The target was an acyl carrier protein from Actinomycetes.

Target sequence: MQDTKFTLDDLRRVLVEGAGADEGVDLAGDILDVEFDDLGYDSIALLETASRISRESGVPLDDTVASAKTPRELLALINGG

Starting antibody Fv, numbered sequentially along its heavy (H:) and light (L:) chains: VH: QVQLVQSGGGVVQPGRSLKLSCLASGYTENSYYMNWVKQRPGRGLEWIGRINITTDKTHYNQDFKDRFTISRDKSKNTLYLQMNSLRPEDTAVYYCARSGLLSLADWGQGTLVTVSS VL: DIQMTQSPSTLSASVGDRVTITCKASENVFKSLSWYQQKPGKAPKLLIYGANKLQTGVPSRFSGSGSGTDFTLTISSLQPDDFATYYCGQDFSRTDTFGQGTKVEVK

Folding the sequences together gives this model.
Amino acid sequence: MQDTKFTLDDLRRVLVEGAGADEGVDLAGDILDVEFDDLGYDSIALLETASRISRESGVPLDDTVASAKTPRELLALINGG
Amino acid sequence: QVQLVQSGGGVVQPGRSLKLSCLASGYTENSYYMNWVKQRPGRGLEWIGRINITTDKTHYNQDFKDRFTISRDKSKNTLYLQMNSLRPEDTAVYYCARSGLLSLADWGQGTLVTVSS
Amino acid sequence: DIQMTQSPSTLSASVGDRVTITCKASENVFKSLSWYQQKPGKAPKLLIYGANKLQTGVPSRFSGSGSGTDFTLTISSLQPDDFATYYCGQDFSRTDTFGQGTKVEVK
């Protein structure tokens, strides 16, 4: 049995690949509780990120993802929290 | 289950200050913020603000930002609402509430504050 | 701030009736919409979160629907315990806002 939770490292990768990272934003640091607004991402970028995850994994995601304010909240929504 | 027990209300004169308390028992892994909500007699709900339970970062309804301060004491598991320069329209029941992921999932019993001369 | 408008303000109903309450947001809140029940002298109680997800312990006669700006709470067969005031609330924006409430009372 494989434990396939979507991780913070997975989120970092998808954010860079899809919406990109703002210049000067350090996604490698401890960002779990840093608000997306402070990381340079808006709700459109979060929806694009969720859409990429859904397409690649085959797991449907609803648009409540747009209300996540931090990576911790987003990961909870993705992982069925 | 999270339980929220409130205290600190009472009758105060206009212009005075009051500090409300909300004792939380058993935050869960699905606890993200603590909130304060105001309800004037016979009126609806009005959100005051919240505090992130991990970072202590706060956000406020702009109507309350100048006079009300949210804080917590992690060692006592207690949330506070400091209310300054109280006015008669601050007469209300004040609720503390725990944010789940998409909602205000658990609520305290409410604390009555009466501002009267 | 995102304004939340509920309709109707008051609703008279009998036990067994299907009750529908609507909530309209001034801006797109996606599915970041919750429904609360409040009885006199009591704290609000969460019924529905994420527009359509039933909170644990809430009877299945309660359901929610909608996305974007238009939302509905439905009670499929009203019970005596359901006479109360209902509020919608959005948590999409940084400033949470509530509807003005809908009182469901005995016809």

All structures and binding effects here were computed rather than measured.

## Mutant 1: H:Y33F

H:Y33F removed the hydroxyl from a CDR-H1 tyrosine that lay against target E73 and hydrogen-bonded to it. Predicted binding was much weaker than for the starting design, which remained the baseline (the best design so far). The mutant had no reliably modelled pose, but phenylalanine cannot donate a side-chain hydrogen bond, a plausible handicap on this acidic surface.

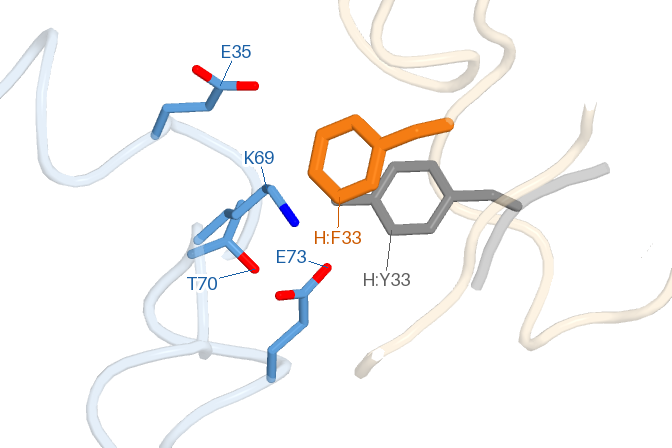
H:Y33F is shown with target E35, K69, T70 and E73, with the old side chain gray, the new one orange and the target residues blue. Throughout, dashed lines are the polar contacts of just the one model drawn; the description keeps to bonds found in a majority of the models.

## Mutant 2: H:T55D

H:T55D replaced a CDR-H2 threonine that touched target D33. It scored far below the baseline. Its contacts were uncertain, though a new carboxylate beside target D33 would probably have been repelled.

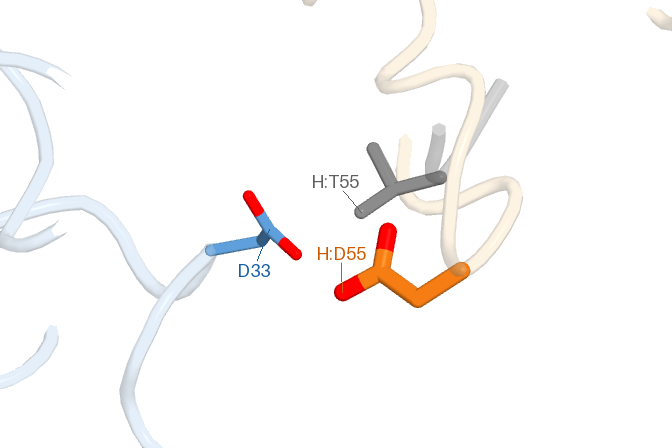
H:T55D is shown with target D33.

## Mutant 3: H:Y32H

In CDR-H1, H:Y32H changed a tyrosine resting against target R72 and E73. The mutation was expected to hurt badly. No dependable pose emerged, so the contacts could not explain why the smaller, more polar ring fared poorly.

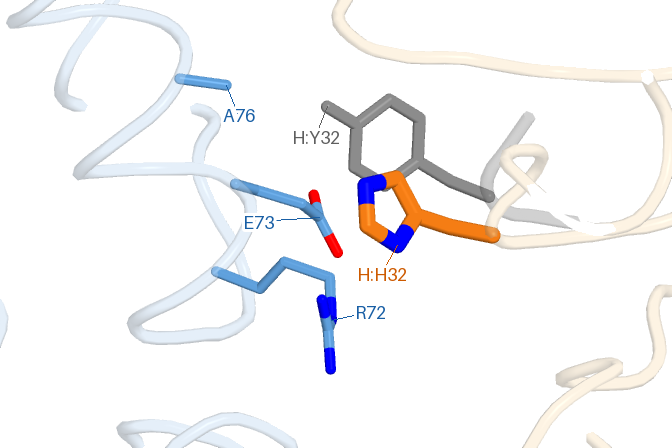
H:Y32H is overlaid on the baseline pose beside target R72, E73 and A76.

## Mutant 4: H:T28S + H:Y33F + L:F30I

This mutant combined H:Y33F with H:T28S, at a CDR-H1 site without steady target contact, and L:F30I, which replaced a CDR-L1 ring lying against target L47, D63 and A66. It came out behind in the prediction and could not be placed with confidence. Losing either the hydroxyl or the broad ring may have mattered. The drop was smaller than for H:Y33F alone, for no evident reason.

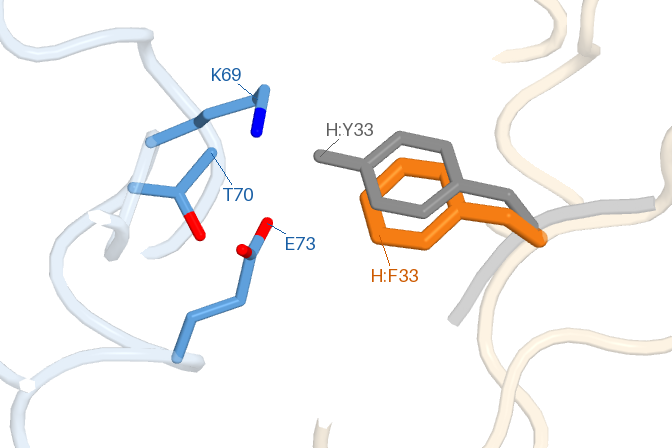
H:Y33F is overlaid on the baseline pose beside target K69, T70 and E73.

## Mutant 5: H:Y33L

H:Y33L put an aliphatic side chain in place of the tyrosine bonded to target E73. Predicted binding was weaker, though the loss was smaller than with phenylalanine alone. The pose was again uncertain. Both replacements lacked a polar tip, suggesting that hydrophobic bulk was not enough here.

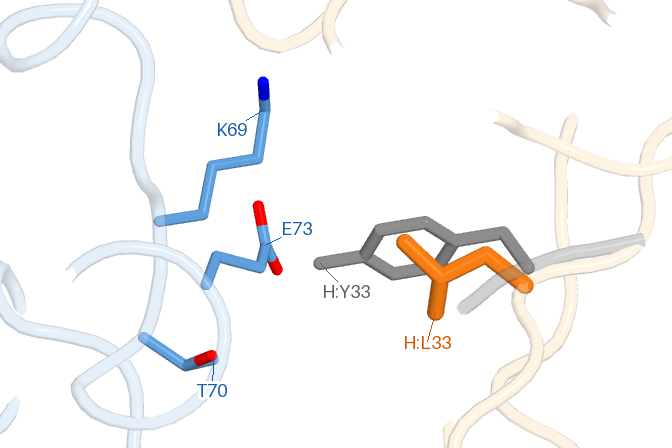
H:Y33L is superimposed on the baseline pose with target K69, T70 and E73.

## Mutant 6: H:N30D + H:Y33F + H:S99N

Here H:Y33F came with H:N30D in CDR-H1 and H:S99N in CDR-H3, two sites that had no consistent target contact. The combination scored far below the baseline and gave no trustworthy pose. The missing tyrosine hydroxyl could have accounted for that, leaving the effects of the other two mutations unknown.

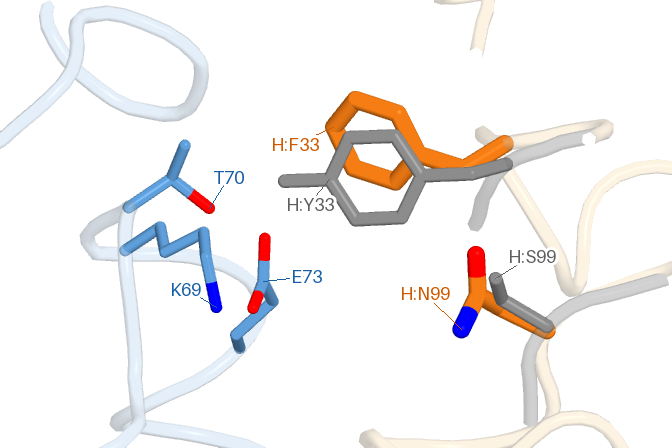
H:Y33F and H:S99N are overlaid on the baseline pose with target K69, T70 and E73.

## Mutant 7: L:R94I

L:R94I replaced a CDR-L3 arginine that formed salt bridges with target E35 and D37. Predicted binding was much weaker, and the new contacts were unresolved. Isoleucine offers carboxylates neither a charge nor a hydrogen bond, so it likely left these acids without a polar partner.

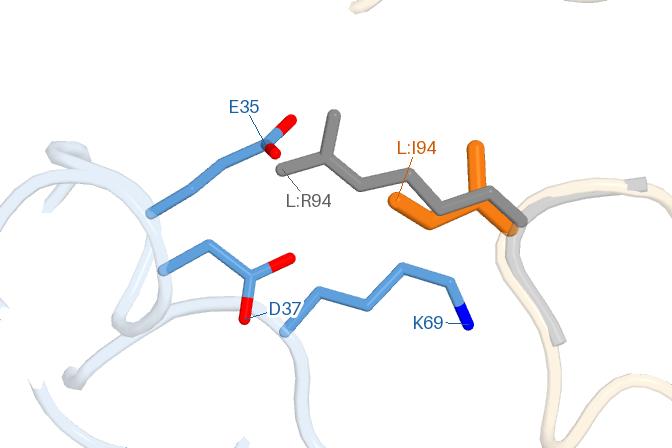
L:R94I is laid onto the baseline pose near target E35, D37 and K69.

## Mutant 8: H:T54P

H:T54P changed the other CDR-H2 threonine touching target D33. This mutant came out far behind in the prediction, with no settled pose. Proline lacks both the hydroxyl and the backbone NH, and it may also have bent the loop unfavorably.

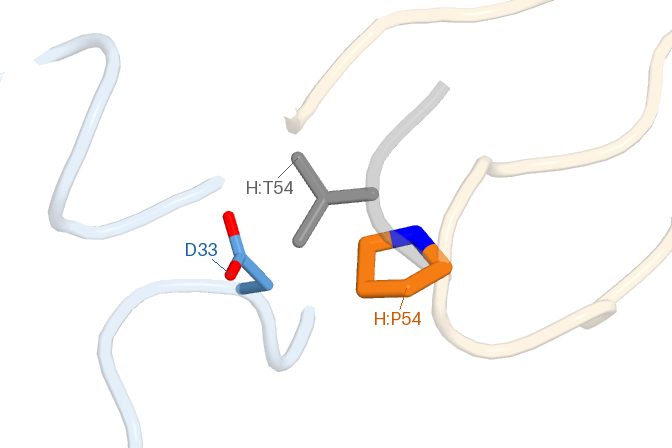
H:T54P is shown beside target D33.

## Mutant 9: L:F92K

L:F92K swapped a CDR-L3 ring, which sat against target S43 and A66, for lysine. It scored below the baseline. The placement was unreliable, but a flexible, charged side chain was probably a poorer cover for those small, uncharged residues.

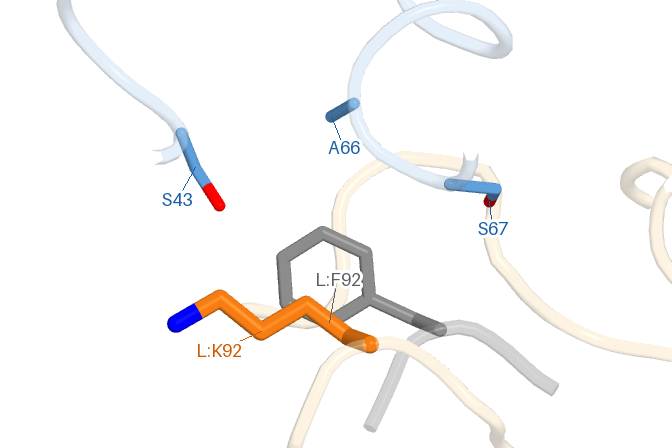
L:F92K is shown with target S43, A66 and S67.

## Mutant 10: H:T54P + H:H59L + L:K31Y

H:T54P, next to target D33, was joined by H:H59L in CDR-H2, where histidine had only grazed target E35, and L:K31Y in CDR-L1, where lysine had leaned on target D63. Together they were expected to hurt, though less than H:T54P alone. No clear pose was obtained. Each mutation removed a potential partner for an acid, but their individual effects could not be separated.

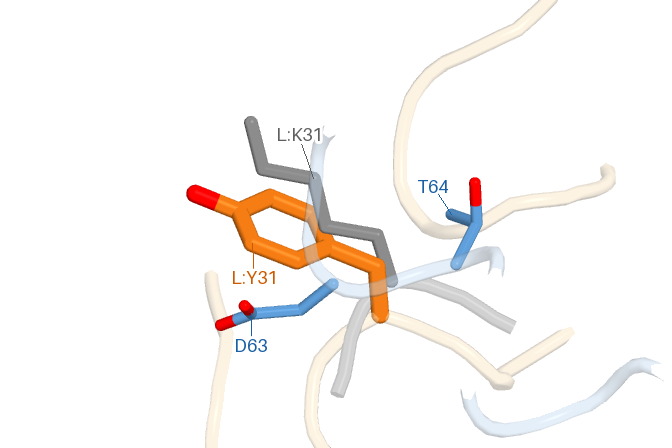
L:K31Y is shown with target D63 and T64.

## Mutant 11: H:Y32H + H:Y33F + L:S32N

H:Y32H + H:Y33F altered both tyrosines at target E73, while L:S32N replaced a CDR-L1 serine hydrogen-bonded to target S67. Predicted binding fell steeply, and the contacts could not be assigned. Each heavy-chain mutation had already scored poorly alone, so this said little about L:S32N.

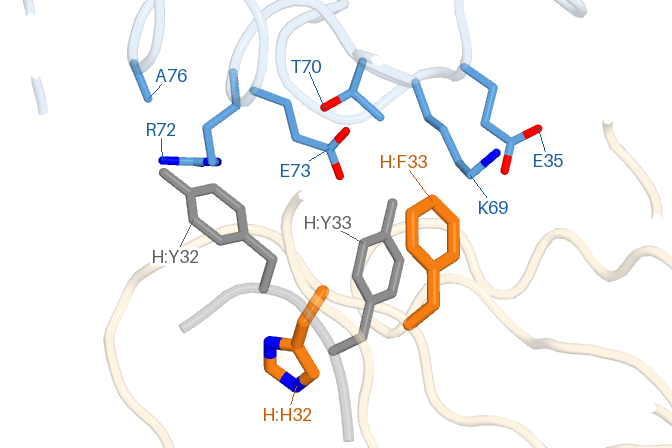
H:Y32H and H:Y33F are shown with target E35, K69, T70, R72, E73 and A76.

## Mutant 12: H:Y32P

H:Y32P put proline in place of the CDR-H1 tyrosine that rested on target R72 and E73. It scored far above the starting design and became the new baseline.

The proline touched target D33 instead, and its neighbors joined the interface: H:N30 met target A76, and H:S31 lay against target E73 and hydrogen-bonded to it. In exchange, H:Y33 lost its hydrogen bond to target E73, H:L101 lost contact with that same glutamate, and H:T55 no longer touched target D33. Proline restricts the backbone, so the likely explanation was a reseated loop, with H:S31 taking over as the polar partner of target E73.

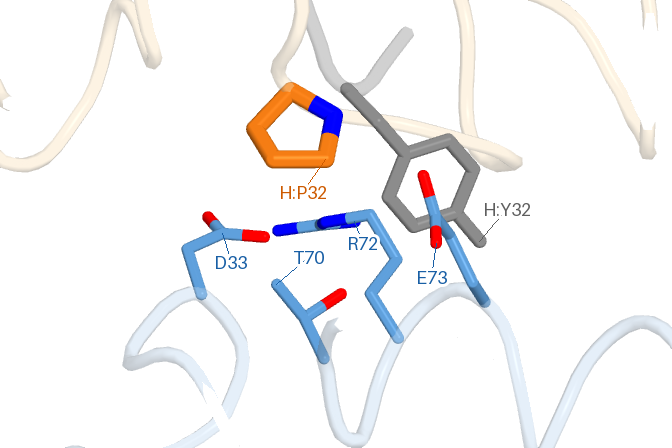
H:Y32P is shown near target D33, T70, R72 and E73, with the old binder laid onto the new pose.

## Mutant 13: H:S99N

With H:Y32P retained, H:S99N changed a CDR-H3 serine that had no stable contact with the target. Predicted binding was stronger, and the mutation joined the baseline.

The asparagine only brushed target E73, while L:F92 lost a contact with target S67, so the contacts did not readily explain the gain. The longer amide may have supported the loop or suited the polar surroundings. In mutant 6, any such benefit might have been masked by the accompanying mutations, or might have required H:P32.

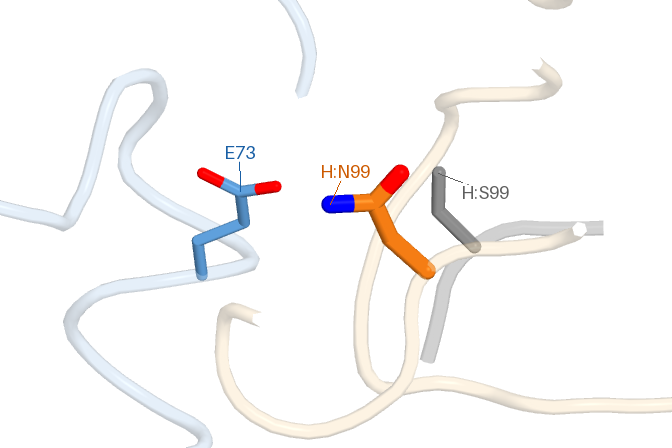
H:S99N is shown with target E73.

## Mutant 14: H:L104M + L:V29I + L:R94H

H:L104M in CDR-H3 and L:V29I in CDR-L1 altered residues without persistent target contacts. L:R94H replaced the arginine, which in this baseline touched target D37 and formed a salt bridge with it. The mutant came out ahead in the prediction, and all three mutations were carried forward.

The histidine hydrogen-bonded to target D37 and fitted against target D37 and K69. L:D91 gained a hydrogen bond to target S67, L:F92 gained a backbone hydrogen bond with target K69, and H:R50 no longer sat close to that lysine's like charge. Histidine, compact and mostly neutral, plausibly satisfied the acid while easing the crowding of positive charge. H:M104 and L:I29 still made no steady target contact, but indirect contributions from them could not be excluded.

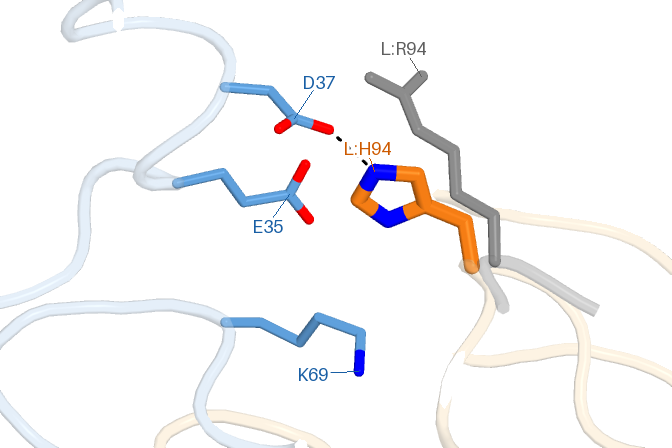
L:R94H is shown with target E35, D37 and K69.

## Mutant 15: H:P32Y

H:P32Y restored the original tyrosine where proline had been touching target D33. The reversion scored below the baseline, so proline stayed.

The tyrosine returned to target R72. Meanwhile H:Y33 and H:K57 lost their packing against target E35, and H:N52 lost its hydrogen bond to the backbone of target D33. This suggested that the proline helped position both CDR-H1 and CDR-H2 on the acidic loop.

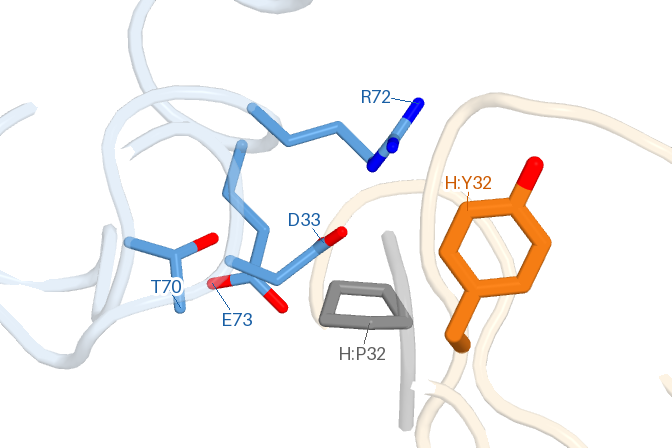
H:P32Y is shown with target D33, T70, R72 and E73.

## What the predictions favored

The best design was mutant 14, carrying H:Y32P + H:S99N + H:L104M + L:V29I + L:R94H. Its interface was confidently modelled, and its predicted binding was far stronger than at the start.

Final sequence: VH: QVQLVQSGGGVVQPGRSLKLSCLASGYTENSPYMNWVKQRPGRGLEWIGRINITTDKTHYNQDFKDRFTISRDKSKNTLYLQMNSLRPEDTAVYYCARNGLLSMADWGQGTLVTVSS VL: DIQMTQSPSTLSASVGDRVTITCKASENIFKSLSWYQQKPGKAPKLLIYGANKLQTGVPSRFSGSGSGTDFTLTISSLQPDDFATYYCGQDFSHTDTFGQGTKVEVK

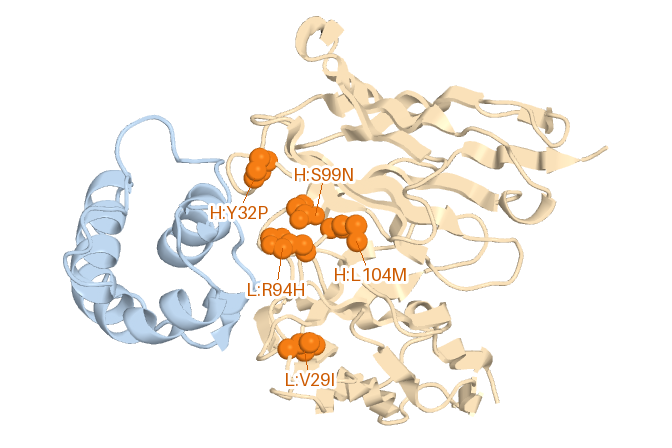
The whole final complex is shown with the target pale blue, the binder pale orange and the side chains that differ from the start as orange spheres.

Above all, the predictions favored hydrogen-bond donors and well-placed positive charges facing the target's acids. In the final model, H:N52 and H:T54 bonded to target D33, with H:T55 again alongside. H:Y33 and H:H59 bonded to target E35, H:S31 to target E73, and L:H94 to target D37. Salt bridges joined H:K57 to target E35 and D38, and L:K31 to target D62. Proline was the preferred residue tested at H:32, apparently for loop shape, and asparagine was preferred to serine at H:99 in that background.

Hydrophobic side chains covered the target's helices, with L:F30 over I44, L47 and A66, L:F92 over S43 and A66, H:L101 on A76, and H:L102 on L77. The short, polar L:S32 and L:D91 held target S67.

The predictions argued against nonpolar replacements at H:33 or L:94, histidine at H:32, proline at H:54, an acid at H:55, and lysine in place of the ring at L:92. More tentatively, they favored keeping excess positive charge away from target K69.